Scientist: A lysine on one helix of the bacterial competence protein ComFB meets all three binding loops of a nanobody.

The target, ComFB, is: MELYNYMEEVVYRYVDEVLKKFDNEVCKCEKCRLDIIALALNNLPPRYTVTEKGKLFTKVKEMESQYGVDIIREITKAIEVVSKKPRHDC

The starting nanobody is: QVQLQESGGGLVQAGGSLRLSCTTSGFTEYIIAVSWFRQAPGEEREFVGRIMRETSRTRYADSVKGRFTISRDNAKNTFYLQMNSLKTEDTAVYYCAADVFGYDGYYWGQGTQVTVSS

How should I read what follows?

Colleague: The structures and binding outcomes all come from computation, not from measurement. That lysine is target Lys21, with residues numbered sequentially along each chain rather than by an antibody scheme. Each step edits the binder, starting from the best design so far, and is judged against it.

Scientist: What does Arg59→His do in CDR2?

Colleague: The variant is predicted to bind far more weakly. Arg59 forms salt bridges with Asp23 and Glu25 in a target loop, and with histidine no reliable binding pose emerges. Being shorter and mostly neutral, histidine probably cannot replace those charge pairs.

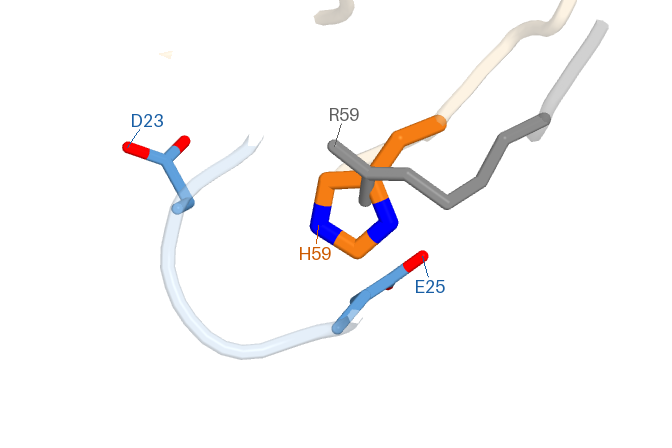
Arg59→His, with the old side chain in gray, the new in orange, and target Asp23 and Glu25 in blue. Here and below, any dashes link polar atoms that lie close in one sampled model; the text follows the consensus of the predictions, so the two can differ.

Scientist: And Glu54→Leu in CDR2 with Asp104→Ser in CDR3?

Colleague: The calculation strongly disfavors the pair. Glu54 lies against target Arg73 and Lys77, forming a salt bridge with the arginine, while Asp104 only grazes target Lys21. The variant's placement is uncertain, and either edit could be responsible.

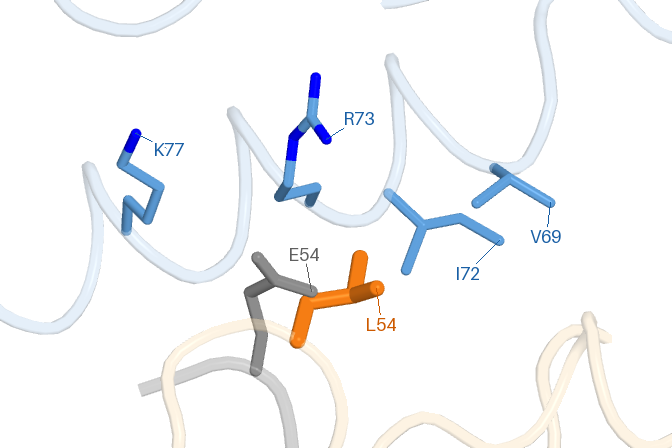
Glu54→Leu near target Val69, Ile72, Arg73 and Lys77.

Scientist: What about Ile32→Val in CDR1 with Arg59→Lys?

Colleague: That is a much poorer predicted binder, with no dependable pose. Ile32 nestles against target Val18, Lys21 and Ile72. Valine stays hydrophobic, and lysine keeps the charge facing the acidic loop, so reach or shape may matter at one or both positions.

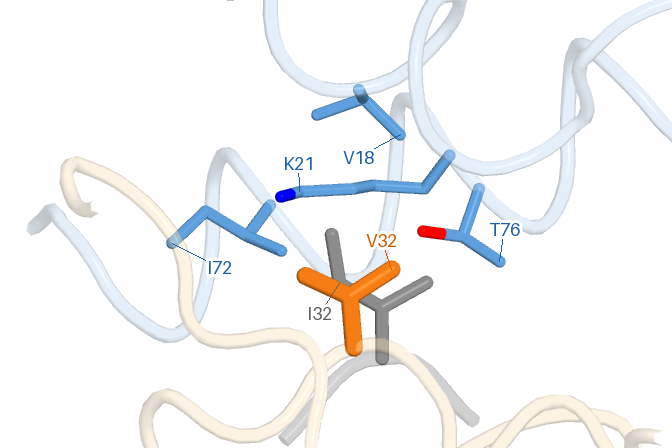
Ile32→Val among target Val18, Lys21, Ile72 and Thr76.

Scientist: How do Arg57→Ser in CDR2 and Val100→Tyr in CDR3 fare?

Colleague: This design is expected to be a stronger binder, and both edits are carried forward. Arg57 rests on target Glu80 and Lys84, bringing two positive charges close; serine removes that encounter and hydrogen-bonds to Glu80. Tyr100 only brushes target Lys21, where Val100 made a backbone hydrogen bond. The salt bridges from binder Glu54 to target Arg73 and binder Asp99 to Lys21 also go. Reduced repulsion may outweigh these losses, but neither edit can be credited alone.

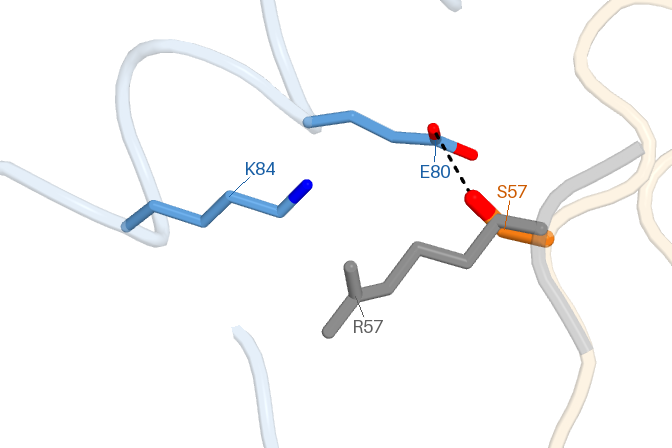
Arg57→Ser beside target Glu80 and Lys84.

Scientist: What comes of Ile32→Trp with Tyr103→Trp?

Colleague: Predicted binding is far weaker, and the complex has no trustworthy arrangement. Beforehand, Ile32 touches target Val18 and Lys21, and the backbone of Tyr103 in CDR3 hydrogen-bonds to Lys21. Tryptophan may be too bulky in either place.

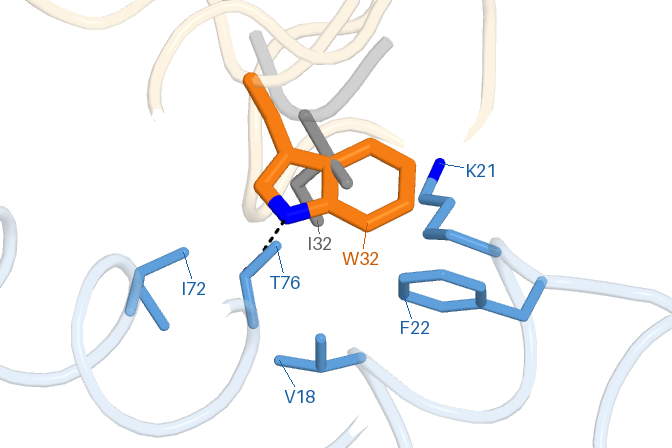
Ile32→Trp with target Val18, Lys21, Phe22, Ile72 and Thr76.

Scientist: And Glu29→Asp in CDR1?

Colleague: It is expected to bind about as well, so glutamate stays. Both side chains lie against target Val69, a contact that seems to tolerate shortening.

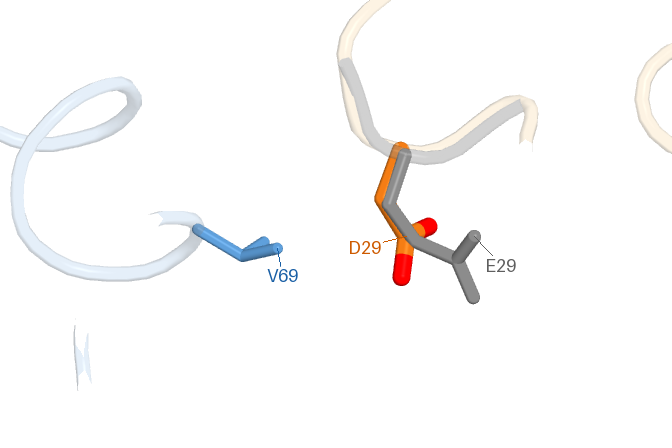
Glu29→Asp next to target Val69.

Scientist: What does Tyr100→Phe do?

Colleague: It gives a poorer predicted binder. Both rings hardly reach target Lys21, so direct contacts don't explain the cost of removing the hydroxyl. Binder Asp104 now sits near the similarly charged target Glu17, which may reflect a shift in the loop.

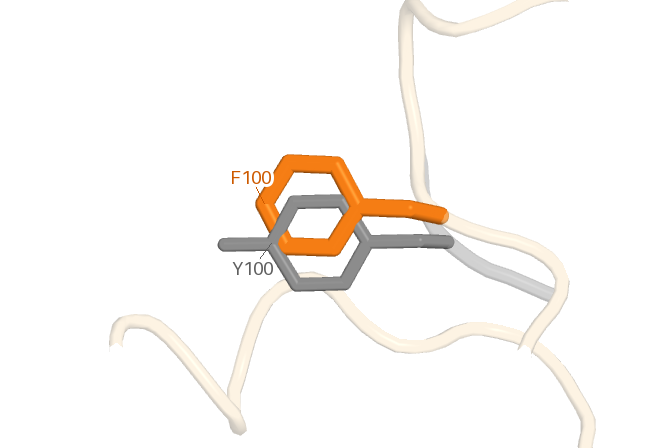
Tyr100→Phe, with no target residue close enough to draw.

Scientist: How about Asp99→Ala in CDR3?

Colleague: The calculation favors it, making this the best design so far. Alanine sits against target Lys21 as aspartate did, and the aspartate's salt bridge was already gone. Binder Arg50 trades a hydrogen bond to the Lys21 backbone for a salt bridge with target Glu25, and the backbone of binder Gly102 hydrogen-bonds to target Glu17. On the other hand, binder Arg59 loses its bridge to target Asp23, and binder Asp104 approaches Glu17. Shedding a poorly paired charge plausibly lets the loops settle better.

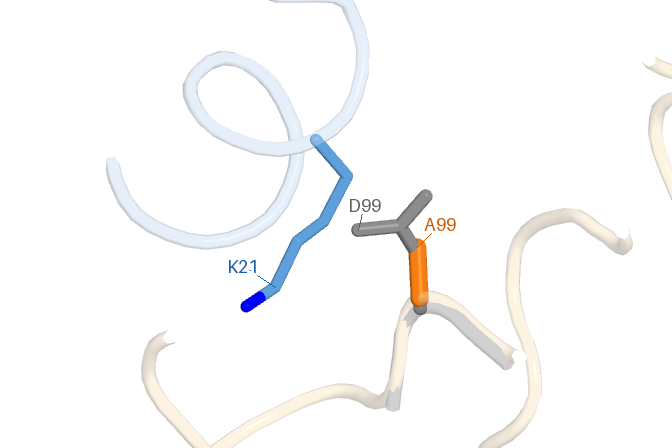
Asp99→Ala beside target Lys21.

Scientist: What happens with Phe101→Arg, also in CDR3?

Colleague: The result is expected to be a far weaker binder. Phe101 fits against target Tyr14, Glu17, Val18 and Ile72, a largely hydrophobic patch spanning two helices. Arginine yields no convincing pose, presumably because a flexible, charged chain replaces a nonpolar ring poorly there.

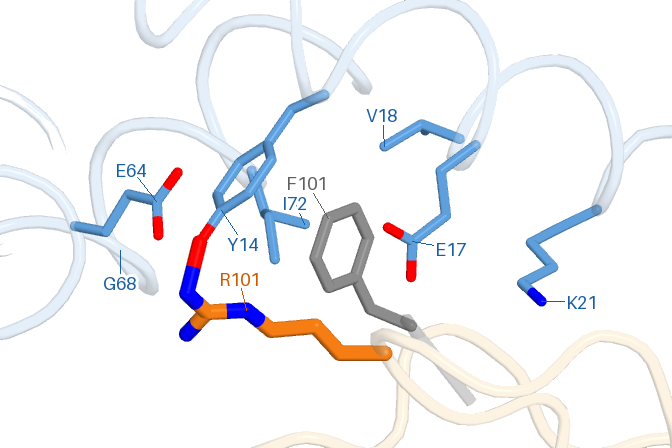
Phe101→Arg among target residues including Tyr14, Glu17, Val18 and Ile72.

Scientist: And Tyr100→Asp with Phe101→Tyr?

Colleague: Together they are heavily disfavored by the calculation, which cannot place the binder reliably. In the best design so far, the Tyr100 backbone hydrogen-bonds to target Lys21 and Phe101 covers the hydrophobic patch. Burying a hydroxyl could be costly, as could swapping a ring for an acid; this step cannot separate them.

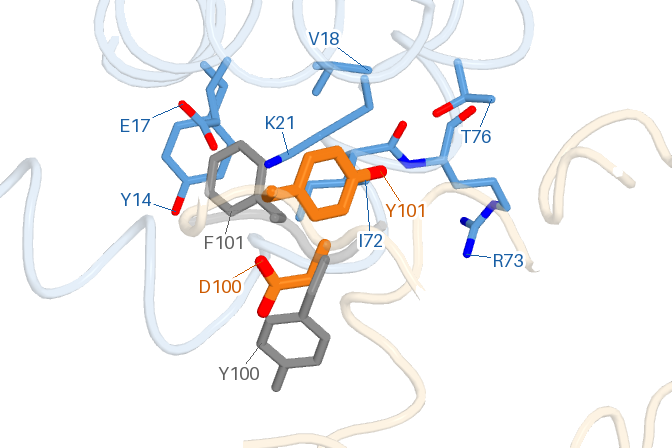
Phe101→Tyr and Tyr100→Asp laid onto the earlier design's pose, near target residues including Tyr14, Glu17, Val18, Lys21 and Ile72.

Scientist: What about Glu29→Leu with Thr55→Asn in CDR2?

Colleague: That variant is predicted to bind much more weakly. Leucine keeps the contact with target Val69. Asparagine keeps threonine's hydrogen bond to target Glu80 but loses its packing against Lys77 and Glu80. That loss may be the cause, despite an added hydrogen bond from binder Ser57 to Glu80, though leucine could contribute.

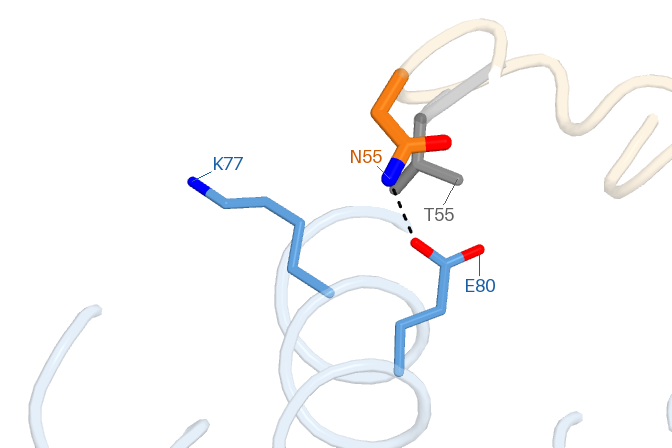
Thr55→Asn beside target Lys77 and Glu80.

Scientist: How does Glu54→Met fare?

Colleague: Predicted binding is essentially unchanged, and the edit is not kept. Glutamate here touches target Arg73 without a salt bridge. Methionine reaches target Ile72 as well, and binder Ser57 hydrogen-bonds to target Glu80, with no evident net benefit.

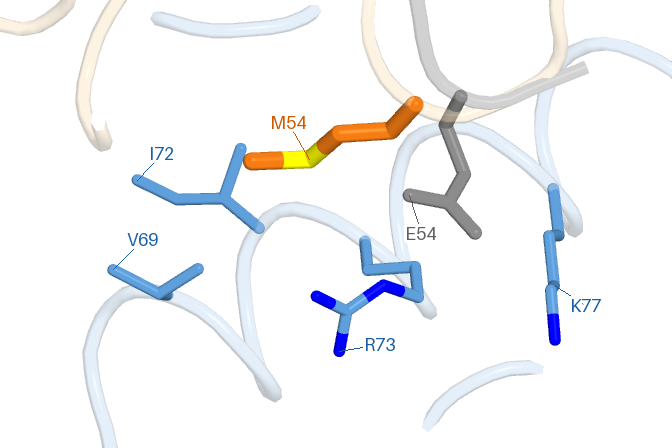
Glu54→Met near target Val69, Ile72, Arg73 and Lys77.

Scientist: And Tyr100→Trp?

Colleague: It is expected to make a weaker binder. The backbone hydrogen bond to target Lys21 survives, so the contacts leave the decline unexplained.

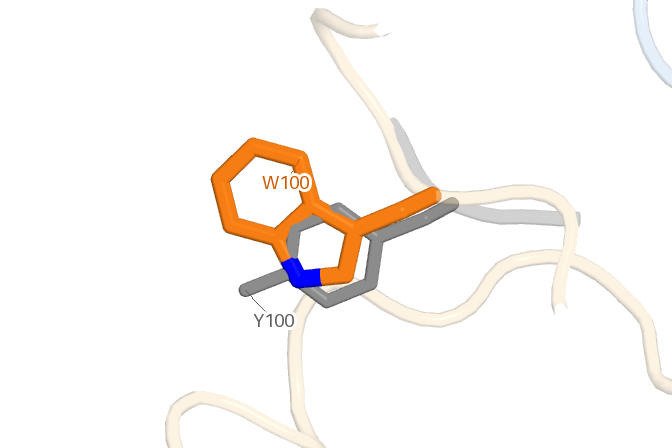
Tyr100→Trp, with no target residue within drawing range.

Scientist: What about Tyr100→Gln?

Colleague: That is a far poorer predicted binder, although the same backbone bond remains. Since phenylalanine and tryptophan cost less, an aromatic ring may help support the loop, with tyrosine fitting best.

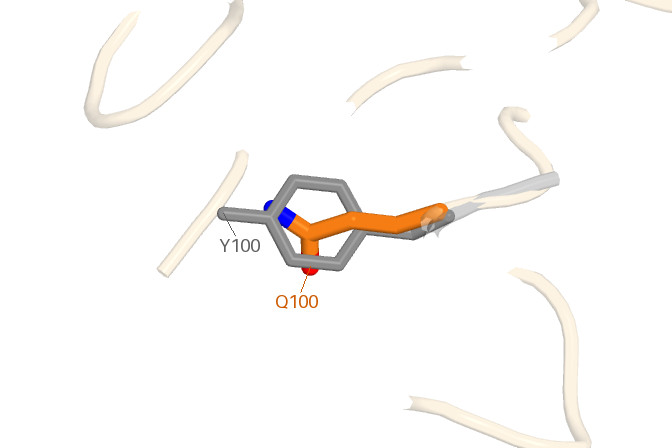
Tyr100→Gln, with no target residue near enough to show.

Scientist: What do Ala33→Leu in CDR1 and Met52→Val in CDR2 do?

Colleague: The design is predicted to bind more tightly, and both edits are kept. Ala33 has no consistent target contact, whereas leucine reaches target Phe22. Valine retains methionine's contact with that ring and adds target Glu80. Binder Ile32 also meets Phe22 now, and binder Ser57 hydrogen-bonds to Glu80. Fuller hydrophobic cover of Phe22 likely explains the pair's gain.

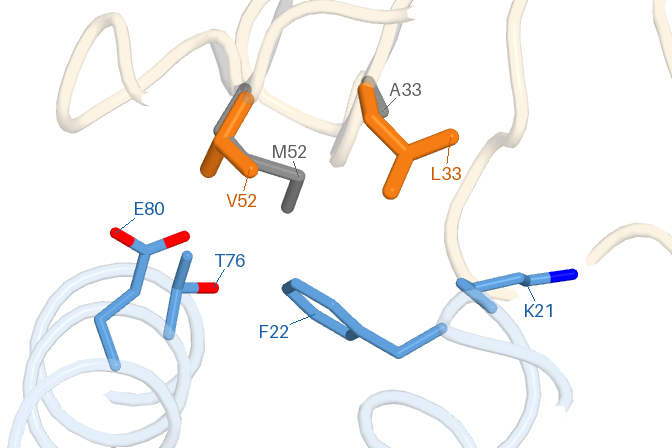
Met52→Val and Ala33→Leu with target Lys21, Phe22, Thr76 and Glu80.

Scientist: How about Glu29→Arg?

Colleague: The calculation has no real preference, so glutamate remains. Either residue leans on target Val69, suggesting that charge matters little here. Binder Glu54 has by now regained its salt bridge to target Arg73, and loses it in this variant.

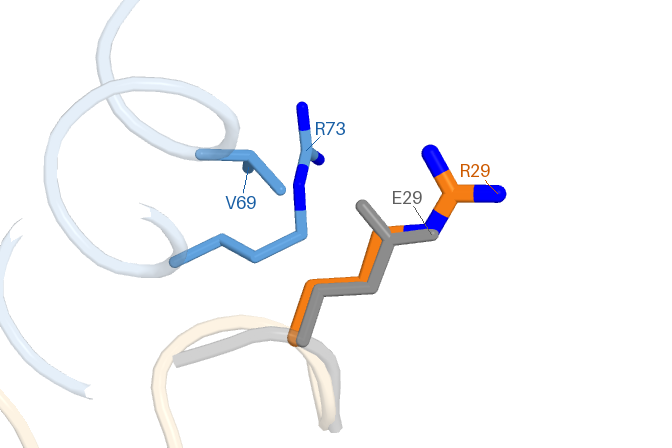
Glu29→Arg near target Val69 and Arg73.

Scientist: And Leu33→Phe with Arg50→Tyr in CDR2?

Colleague: They are disfavored by the calculation. Phenylalanine keeps leucine's contact with target Phe22 and adds Lys21, but tyrosine gives up the salt bridge to target Glu25 and only skims Phe22 and Glu25. The missing charge pair is a plausible cause, though the larger ring may share the blame.

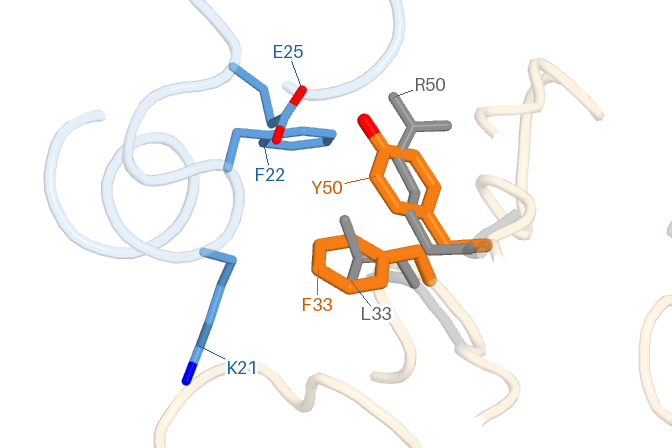
Leu33→Phe and Arg50→Tyr beside target Lys21, Phe22 and Glu25.

Scientist: Which design is best overall?

Colleague: The one carrying Ala33→Leu, Met52→Val, Arg57→Ser, Asp99→Ala and Val100→Tyr. It is expected to be a far stronger binder than the start, and its interface is predicted with confidence.

Its sequence is: QVQLQESGGGLVQAGGSLRLSCTTSGFTEYIILVSWFRQAPGEEREFVGRIVRETSSTRYADSVKGRFTISRDNAKNTFYLQMNSLKTEDTAVYYCAAAYFGYDGYYWGQGTQVTVSS

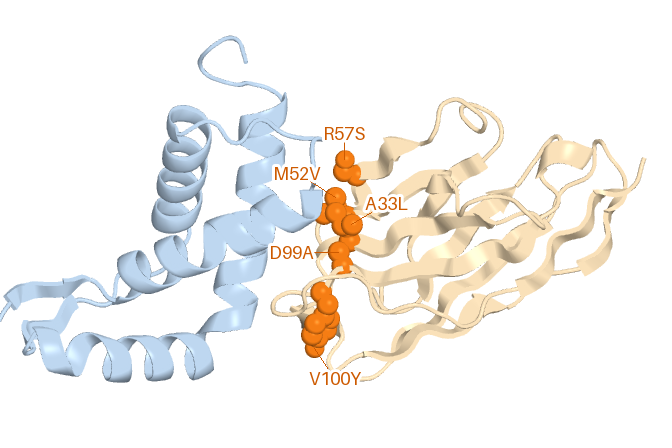
The final complex, with the target in pale blue, the binder in pale orange, and side chains that differ from the start as orange spheres.

Scientist: So what does this target want from a binder?

Colleague: The predictions favor hydrophobic side chains of the right size: binder Phe101 on the patch around target Tyr14, Val18 and Ile72, and binder Ile32, Leu33 and Val52 around target Phe22. Binder Tyr30 also covers target Val69 and Ile72, though no step tests it. At target Lys21, they favor a small, neutral Ala99 alongside CDR3 backbone hydrogen bonds, with tyrosine at binder position 100. They also favor binder Arg50 and Arg59 facing target Glu25, and the small hydroxyl side chains of binder Thr55 and Ser57 at target Glu80.

Binder position 29 tolerates either charge, and position 54 accepts methionine. The predictions argue against replacing those arginines, making position 101 more polar, resizing Ile32, or placing a positive charge beside target Lys84, although much of that evidence comes from paired edits.